Binder substitutions against a Spiruromorpha RGS domain-containing protein

The target is an RGS domain-containing protein from Spiruromorpha, or possibly one domain of it.

Target sequence: MRNIHAEENLRFWESIIEFKQTKNKSPAMLNMGRNIQKQYLVEGAHNEVIYFCHSGVRQLIEKRINEKDVDSTLFDEAVKHVEQVLRNDPYVRFLQSTEYNDLLAKLK

Starting binder: SLEELIQELRDAEREASQRLIDIYKRTGLMDAAEEAAKAGASTLAEVVDAVLEKASDKNKLEIYMEIYRSMGKIERLVARILKRLNQ

The two are predicted to dock like this:
């Protein structure tokens, strides 16, 4: 199974949960937000999360970070997109797939 | 042998289902899972979908992490079984 895409989405989401545990609007939260952006949201990043690279979500996060307008909601819209990707991801589809269900039918 | 692969697949599915049920119990989502089953959800995916609609972001992440942890083994077992059936 190709895990690179799903793994990066899960790591991104996990980092955001940790980010939300930081003191709201603190300098530490700003630094964590910058690190998450650099690691996951910059085009060409090693761990780039792909599916919203052309949406306004990436640009809004960048603008807010540049203006130091950072609070616990910074990545909320990005998380919604990640969940949609994960929900429609191959594992859920595999359990519903004709390949899997045909195999179960053949094996009784 | 094919029989061993079939048993490994059944065991992997049972283990994945039990781990998800354990998550539902720890996170207070078992009522949502039972509600989905009563409404006609019959597959693991259908129950998971219903549970995710009620889960917090932290609980959703835990559920998705378990799904992806188990998927590679199940897919590999299915592929090996299908290869044996085509010999």
């Amino acid at each position: 199974m190709r895990n690179i895409h799903a793994e990066e989405n899960l790591r991104f989401w996990e980092s955001i949960i940790e980010f939300k545990q930081t003191k709201n609007k603190s300098p530490a939260m700003l630094n964590m937000g910058r690190n998450i952006q650099k690691q996951y949201l910059v085009e060409g990043a090693h761990n780039e999360v792909i599916y919203f690279c052309h949406s306004g979500v990436r640009q809004l996060i960048e603008k807010r970070i540049n203006e130091k307008d950072v609070d616990s909601t910074l990545f909320d819209e990005a998380v919604k997109h990640v969940e949609q990707v994960l929900r429609n991801d191959p594992y859920v589809r595999f359990l519903q797939s004709t390949e899997y269900n045909d195999l179960l039918a053949k094996l009784k | 042998s094919l029989e061993e692969l079939i048993q490994e697949l059944r065991d992997a599915e049972r283990e994945a289902s039990q781990r998800l049920i354990d998550i539902y119990k720890r996170t207070g989502l078992m009522d949502a899972a039972e509600e989905a089953a009563k409404a006609g959800a019959s597959t693991l995916a259908e129950v998971v979908d219903a549970v995710l609609e009620k889960a917090s972001d932290k609980n959703k992440l835990e559920i998705y992490m378990e799904i992806y942890r188990s998927m590679g083994k199940i897919e590999r077992l299915v592929a090996r079984i299908l290869k044996r059936l085509n010999q």

All structures and binding effects here are model predictions, and experiments might show otherwise.

The first mutant carries Met65→Arg in helix 4 of the binder. The methionine's contacts are unknown, since the starting design cannot be placed reliably on the target. The substitution is predicted to improve binding, and the mutant becomes the parent, the design on which further changes are made and judged. Arg65 lies against target Leu10 and forms a salt bridge with Glu14, which may help to locate the helix.

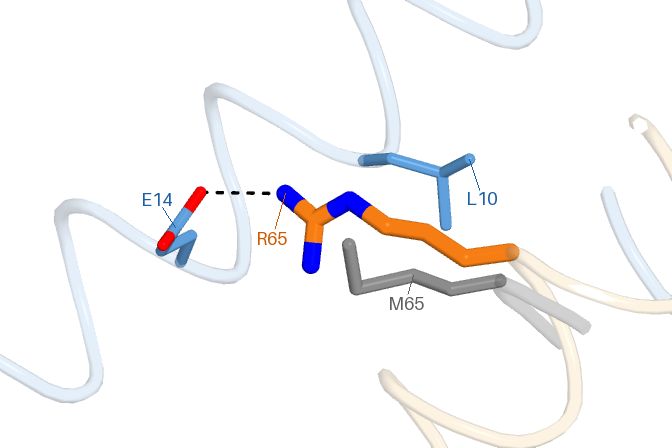
Met65→Arg beside target Leu10 and Glu14, with the old side chain gray, the new one orange and target residues blue. Dashes in these pictures mark polar contacts in a single prediction; only those that persist from model to model count as bonds in the text.

Asp57→Leu/Val78→Ala alters both ends of helix 4, where Asp57 touches target Trp13 and Val78 meets Phe94, Tyr100 and Leu103. The modelled interface improves, and both substitutions are kept. Leu57 makes a backbone hydrogen bond to Trp13 and also reaches target Ile17 and Lys20, while Ala78 gives up Leu103. Leucine probably suits the nonpolar Trp13 and Ile17 better than a carboxylate does, although the two effects cannot be separated.

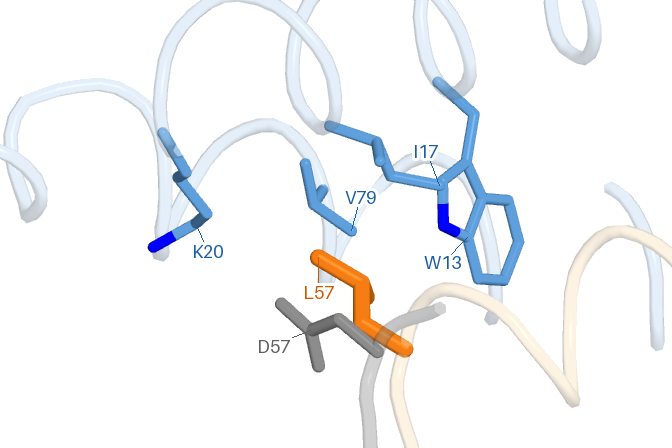
Asp57→Leu with target Trp13, Ile17, Lys20 and Val79.

Tyr64→Lys replaces a helix 4 ring that sits among target Trp13, Glu83, Leu86 and Arg87 and hydrogen-bonds to Glu83. Binding is predicted to weaken greatly, so the parent stays. The mutant has no dependable placement, suggesting that a slender, charged chain cannot fill this aromatic site.

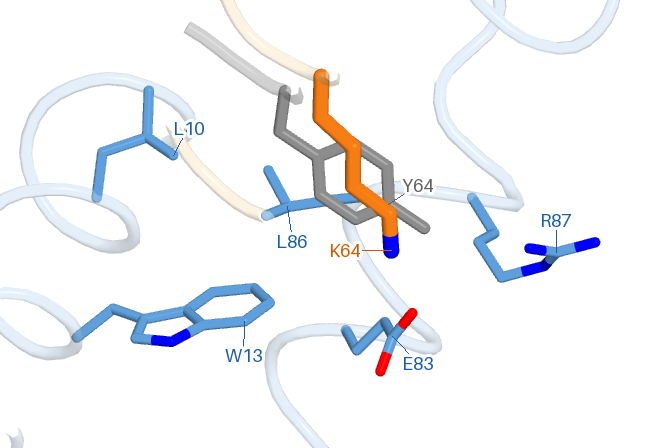
Tyr64→Lys overlaid on the parent's pose, with target Trp13, Glu83, Leu86 and Arg87.

Ala78→Leu enlarges a side chain facing target Phe94 and Tyr100. Predicted binding is essentially unchanged, and alanine remains. Leucine reaches target Leu103, but binder Leu82 loses that residue and binder Glu75 loses Phe94, so gains and losses may cancel.

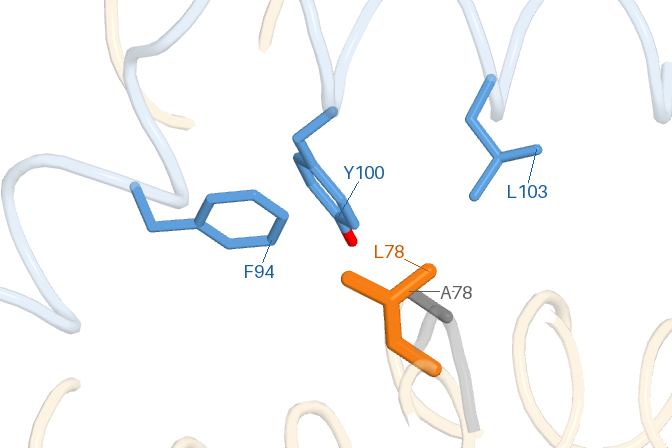
Ala78→Leu with target Phe94, Tyr100 and Leu103.

In helix 1, Ile6→Phe/Glu13→Ala changes an isoleucine touching target Leu107 and a glutamate that hydrogen-bonds to Tyr100 and rests on Leu104. The pair is predicted to impair binding and is dropped. Phe6 adds target Leu103, but Ala13 scarcely reaches the glutamate's partners, and binder Ala78 also loses Tyr100. The looser hold on Tyr100 may outweigh what the ring adds.

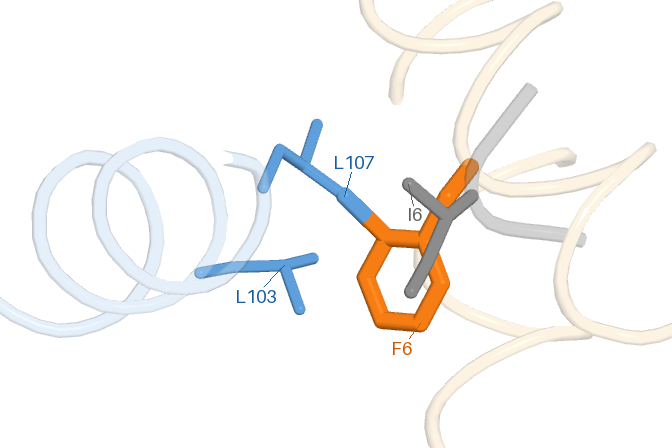
Ile6→Phe with target Leu103 and Leu107.

Leu57→Tyr/Tyr64→Phe involves two neighbours of target Trp13, the first hydrogen-bonded to it through the backbone and the second to target Glu83. The modelled interface deteriorates, and the parent stands. Both new rings preserve the packing, and Tyr57 adds target Val79, but the two hydrogen bonds disappear, as does a salt bridge from binder Asp49 to target Arg87. These polar losses are the likely cost.

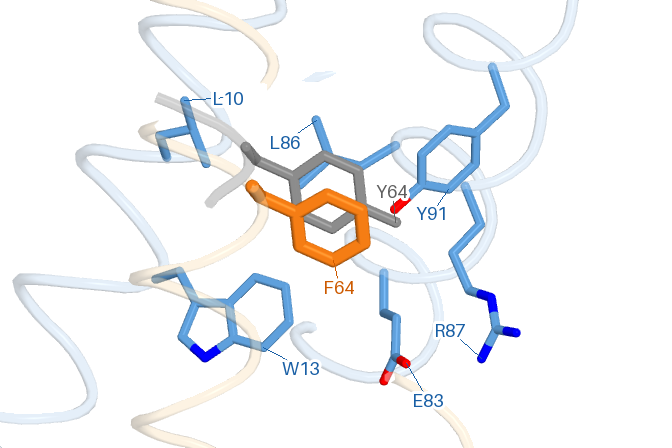
Tyr64→Phe with target Trp13, Glu83, Leu86 and Arg87.

Glu13→Arg/Leu57→Pro exchanges the glutamate bonded to target Tyr100 and the leucine covering Trp13, Ile17 and Lys20. This mutant is predicted to weaken binding sharply and is set aside. Arg13 retains the glutamate's contacts, whereas Pro57 only grazes Trp13 and Ile17, without the hydrogen bond, and binder Lys58 leaves Ile17. The contacts point toward the proline, though the charge reversal may contribute.

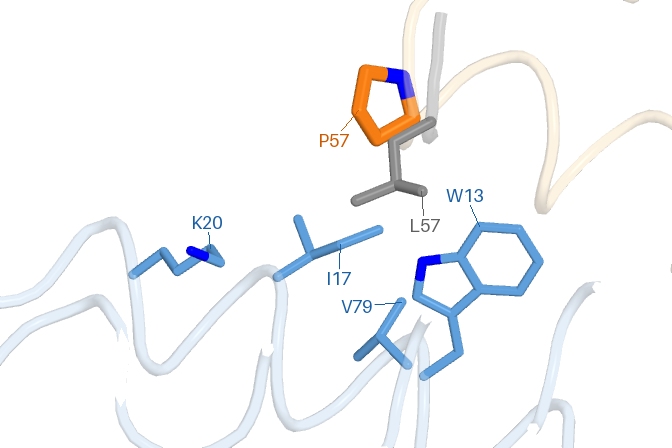
Leu57→Pro with target Trp13, Ile17, Lys20 and Val79.

Arg65→Met restores the original residue where arginine touches target Leu10 and pairs with Glu14. The modelled interface fares about the same, and arginine is retained. Methionine keeps Leu10 without the salt bridge. Perhaps that bridge matters less now that binder positions 57 and 78 have changed.

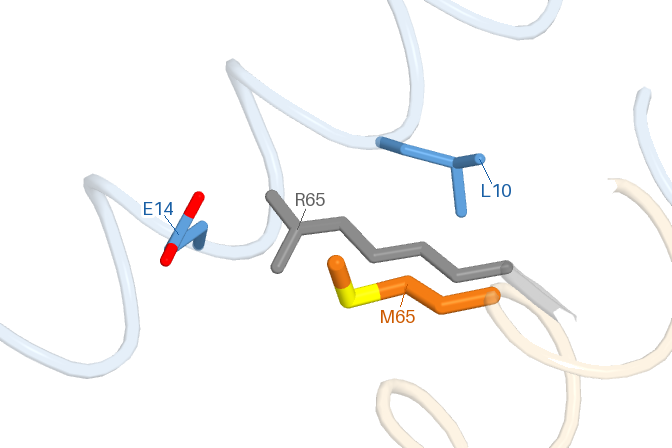
Arg65→Met with target Leu10 and Glu14.

Leu61→Pro/Glu75→Met lies in helix 4, where Leu61 contacts target Leu10, Trp13, Glu14 and Ile17, and Glu75 contacts Tyr91 and Phe94. Together the substitutions are predicted to strengthen binding, giving a new parent. Pro61 keeps all but Leu10, and Met75 keeps both rings. Binder Arg65 gains a salt bridge to target Glu7, while binder Leu57 loses its hydrogen bond and its contact with Ile17. Methionine plausibly suits the aromatic surface better than glutamate. Proline usually strains a helix, and whether it helps here or is merely tolerated is unresolved.

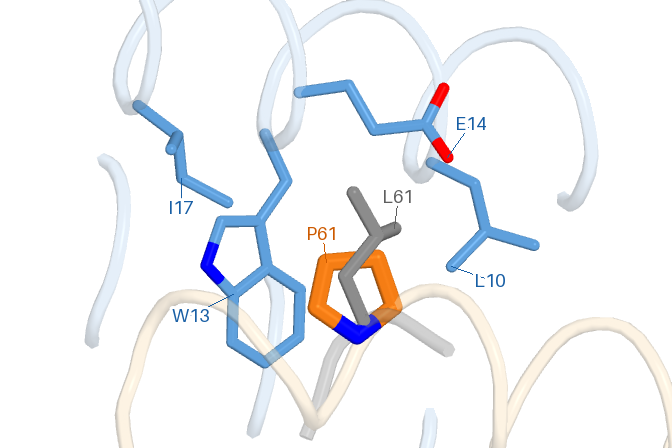
Leu61→Pro with target Leu10, Trp13, Glu14 and Ile17.

Lys60→Arg/Ala78→Leu changes a helix 4 lysine that lies on target Trp13 and pairs with Glu83, along with the alanine facing Phe94 and Tyr100. Predicted binding hardly moves, and neither is adopted. Arg60 conserves the salt bridge. Leu78 reaches target Leu103 as binder Ile81 and Leu82 lose it, again suggesting an even trade.

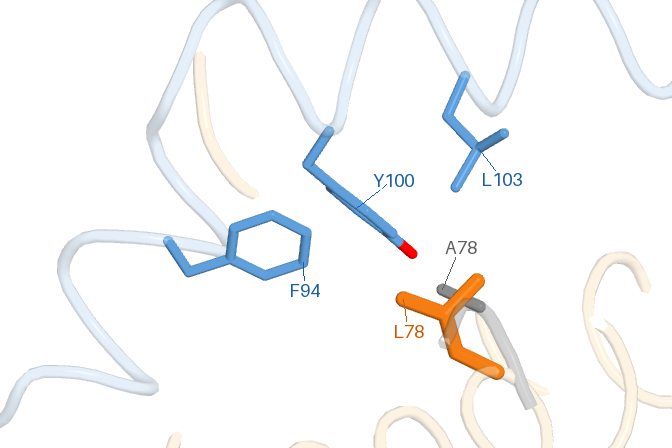
Ala78→Leu with target Phe94, Tyr100 and Leu103.

Pro61→Ser/Arg65→Leu replaces the proline against target Trp13, Glu14 and Ile17 and the arginine bridging Glu7 and Glu14. The modelled interface deteriorates severely, so the parent is kept. Ser61 touches only Trp13, and Leu65 only target Leu10. Losing packing and charge pairing together probably explains the result, even though binder Leu57 recovers its hydrogen bond.

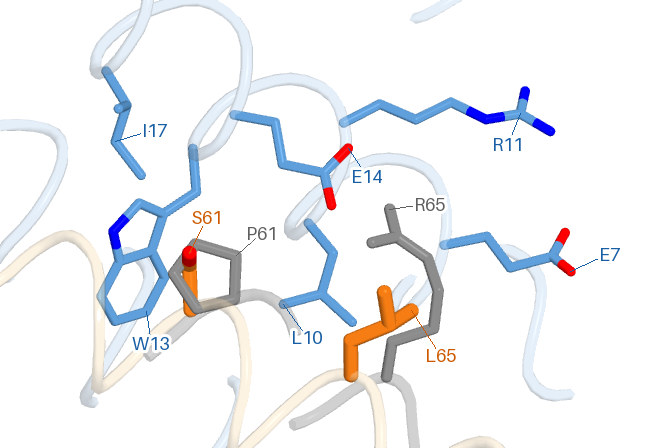
Pro61→Ser/Arg65→Leu with target Glu7, Leu10, Trp13, Glu14 and Ile17.

In Lys60→Tyr/Ile81→Leu, the outgoing lysine contacts target Trp13 and Glu83, and the isoleucine, late in helix 4, contacts Leu103. The combination is predicted to impair binding greatly and is discarded. No reliable complex emerges. Removal of the Glu83 salt bridge is a plausible cause, but neither substitution is tested alone.

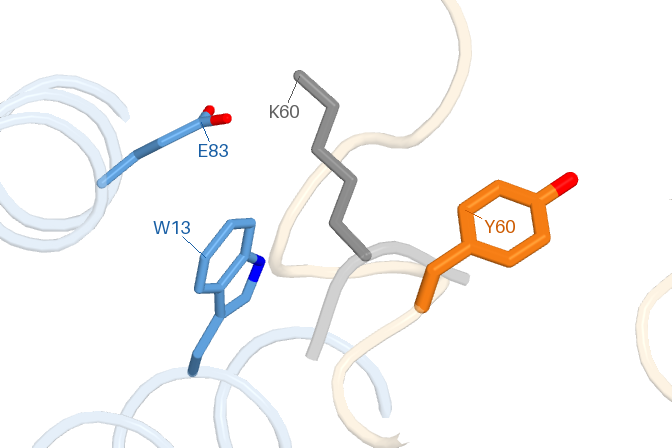
Lys60→Tyr overlaid on the parent's pose, with target Trp13 and Glu83.

Met71→Gly removes a helix 4 side chain resting on target Tyr91, Val92 and Leu95. Predicted binding stays level, and the parent is unchanged. Glycine only brushes Tyr91, so the methionine's contacts appear to bring little net benefit.

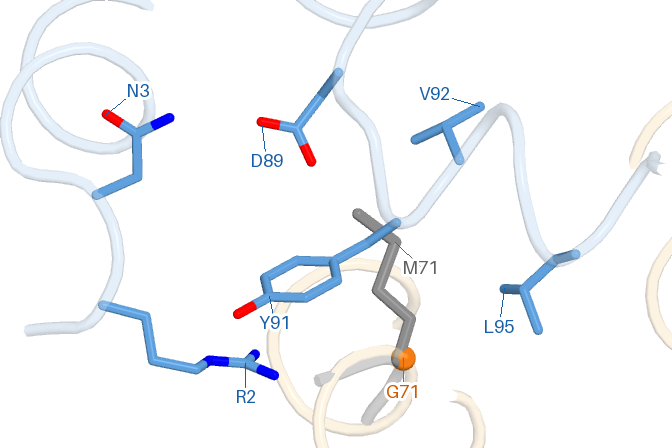
Met71→Gly with target Tyr91, Val92 and Leu95.

Lys58→Glu/Arg65→Met takes two positive charges from helix 4, one beside target Ile17 and one paired with Glu7 and Glu14. Binding is predicted to weaken drastically, and the mutant is abandoned. Its position on the target is uncertain. Met65 is tolerated in an earlier parent, so the cause may be repulsion between Glu58 and this acidic patch, a greater reliance on Arg65 now that it reaches Glu7, or both.

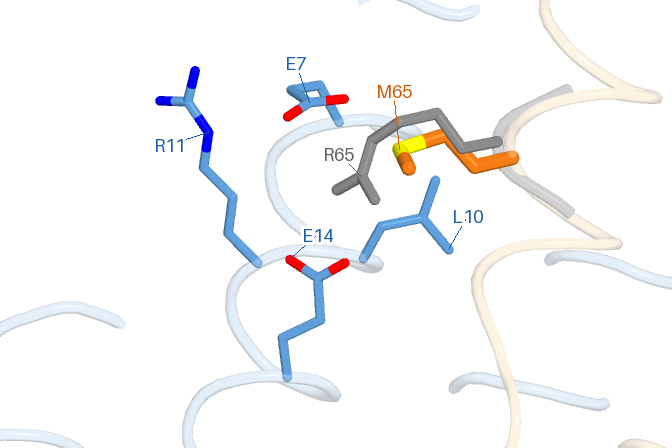
Arg65→Met overlaid on the parent's pose, with target Glu7, Leu10, Arg11 and Glu14.

Asp49→His/Tyr68→Ile alters a helix 3 aspartate paired with target Arg87 and a helix 4 tyrosine that touches target Ala6, Leu86, Asp89 and Val92 and hydrogen-bonds to the Leu86 backbone. The modelled interface is no better or worse, and the parent stays. His49 skims target Gln96, while Ile68 meets Asp89, Tyr91 and Val92. New nonpolar contacts from binder Leu44 and Ile67 may offset the lost polar ones.

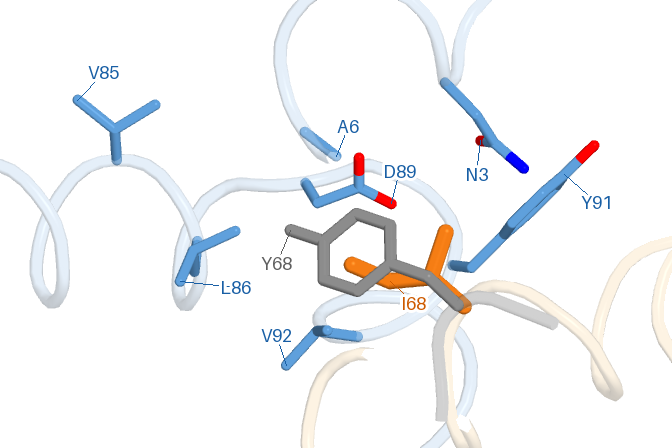
Tyr68→Ile with target Ala6, Leu86, Asp89, Tyr91 and Val92.

Ile67→Leu/Met71→Gly changes a helix 4 isoleucine just within reach of target Val92 and Leu95, and the methionine covering those residues and Tyr91. The pair is predicted to improve binding and is carried forward. Leu67 settles against Val92 and Leu95, and binder Ile74 also gains Leu95, although binder Tyr68 loses Leu86 and Val92. Because Gly71 alone is neutral in the same parent, the gain probably comes from leucine's shape, possibly aided by the room glycine leaves.

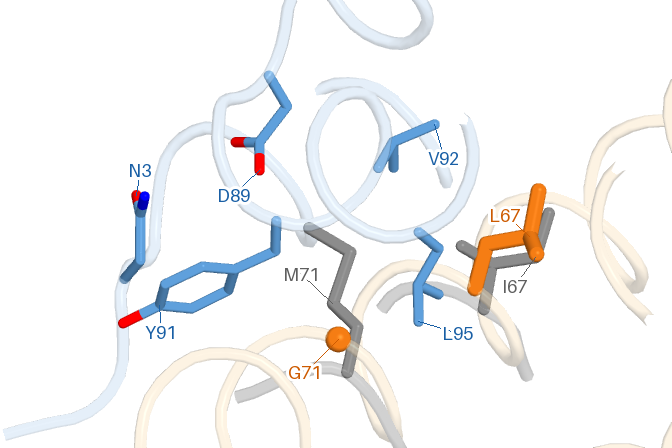
Ile67→Leu/Met71→Gly with target Tyr91, Val92 and Leu95.

Met75→Glu/Ala78→Val returns two starting residues to sites where methionine touches target Tyr91 and Phe94, and alanine touches Phe94 and Tyr100. Little change in binding is predicted, and the parent is retained. Glu75 loses Tyr91, while Val78 takes over target Leu103 from binder Leu82. Unless opposing effects cancel, neither Met75 nor Ala78 seems essential in this background.

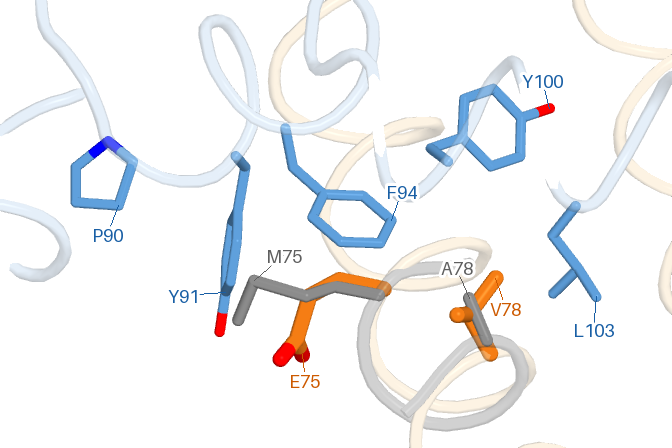
Met75→Glu/Ala78→Val with target Tyr91, Phe94, Tyr100 and Leu103.

The best design overall carries Asp57→Leu/Leu61→Pro/Met65→Arg/Ile67→Leu/Met71→Gly/Glu75→Met/Val78→Ala. It is predicted to bind far better than the starting design, with a confidently modelled interface.

Final binder: SLEELIQELRDAEREASQRLIDIYKRTGLMDAAEEAAKAGASTLAEVVDAVLEKASLKNKPEIYRELYRSGGKIMRLAARILKRLNQ

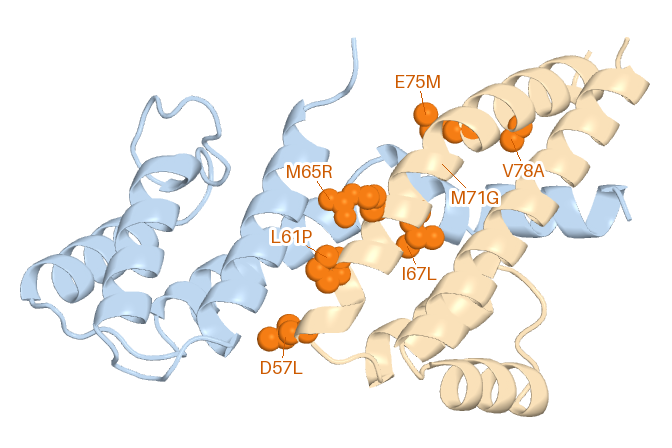
The final complex, with the target pale blue, the binder pale orange and side chains that differ from the start as orange spheres.

The predictions favor a binder that lays helix 4 across the target's nonpolar surface and supplies partners for nearby glutamates. The clearest requirement is binder Tyr64, with its ring among target Trp13, Leu86 and Arg87 and its hydroxyl at Glu83. Positive side chains are favored at binder position 60, for Glu83, and at 65, for Glu7 and Glu14, although the value of Arg65 depends on its background. Binder Leu57 and Pro61 suit the surface around target Trp13, and binder Leu67, with Gly71 nearby, suits target Val92 and Leu95. From helix 1, a hydrogen bond between position 13 and target Tyr100 appears useful.

Binder positions 49, 68, 71, 75 and 78 tolerate the alternatives tried, and extra bulk at 78 brings no predicted gain. The models disfavor lysine at 64. On the less direct evidence of paired substitutions, they also disfavor phenylalanine at 64, proline or tyrosine at 57, alanine at 13, tyrosine at 60, and the loss of Arg65 together with serine at 61 or glutamate at 58.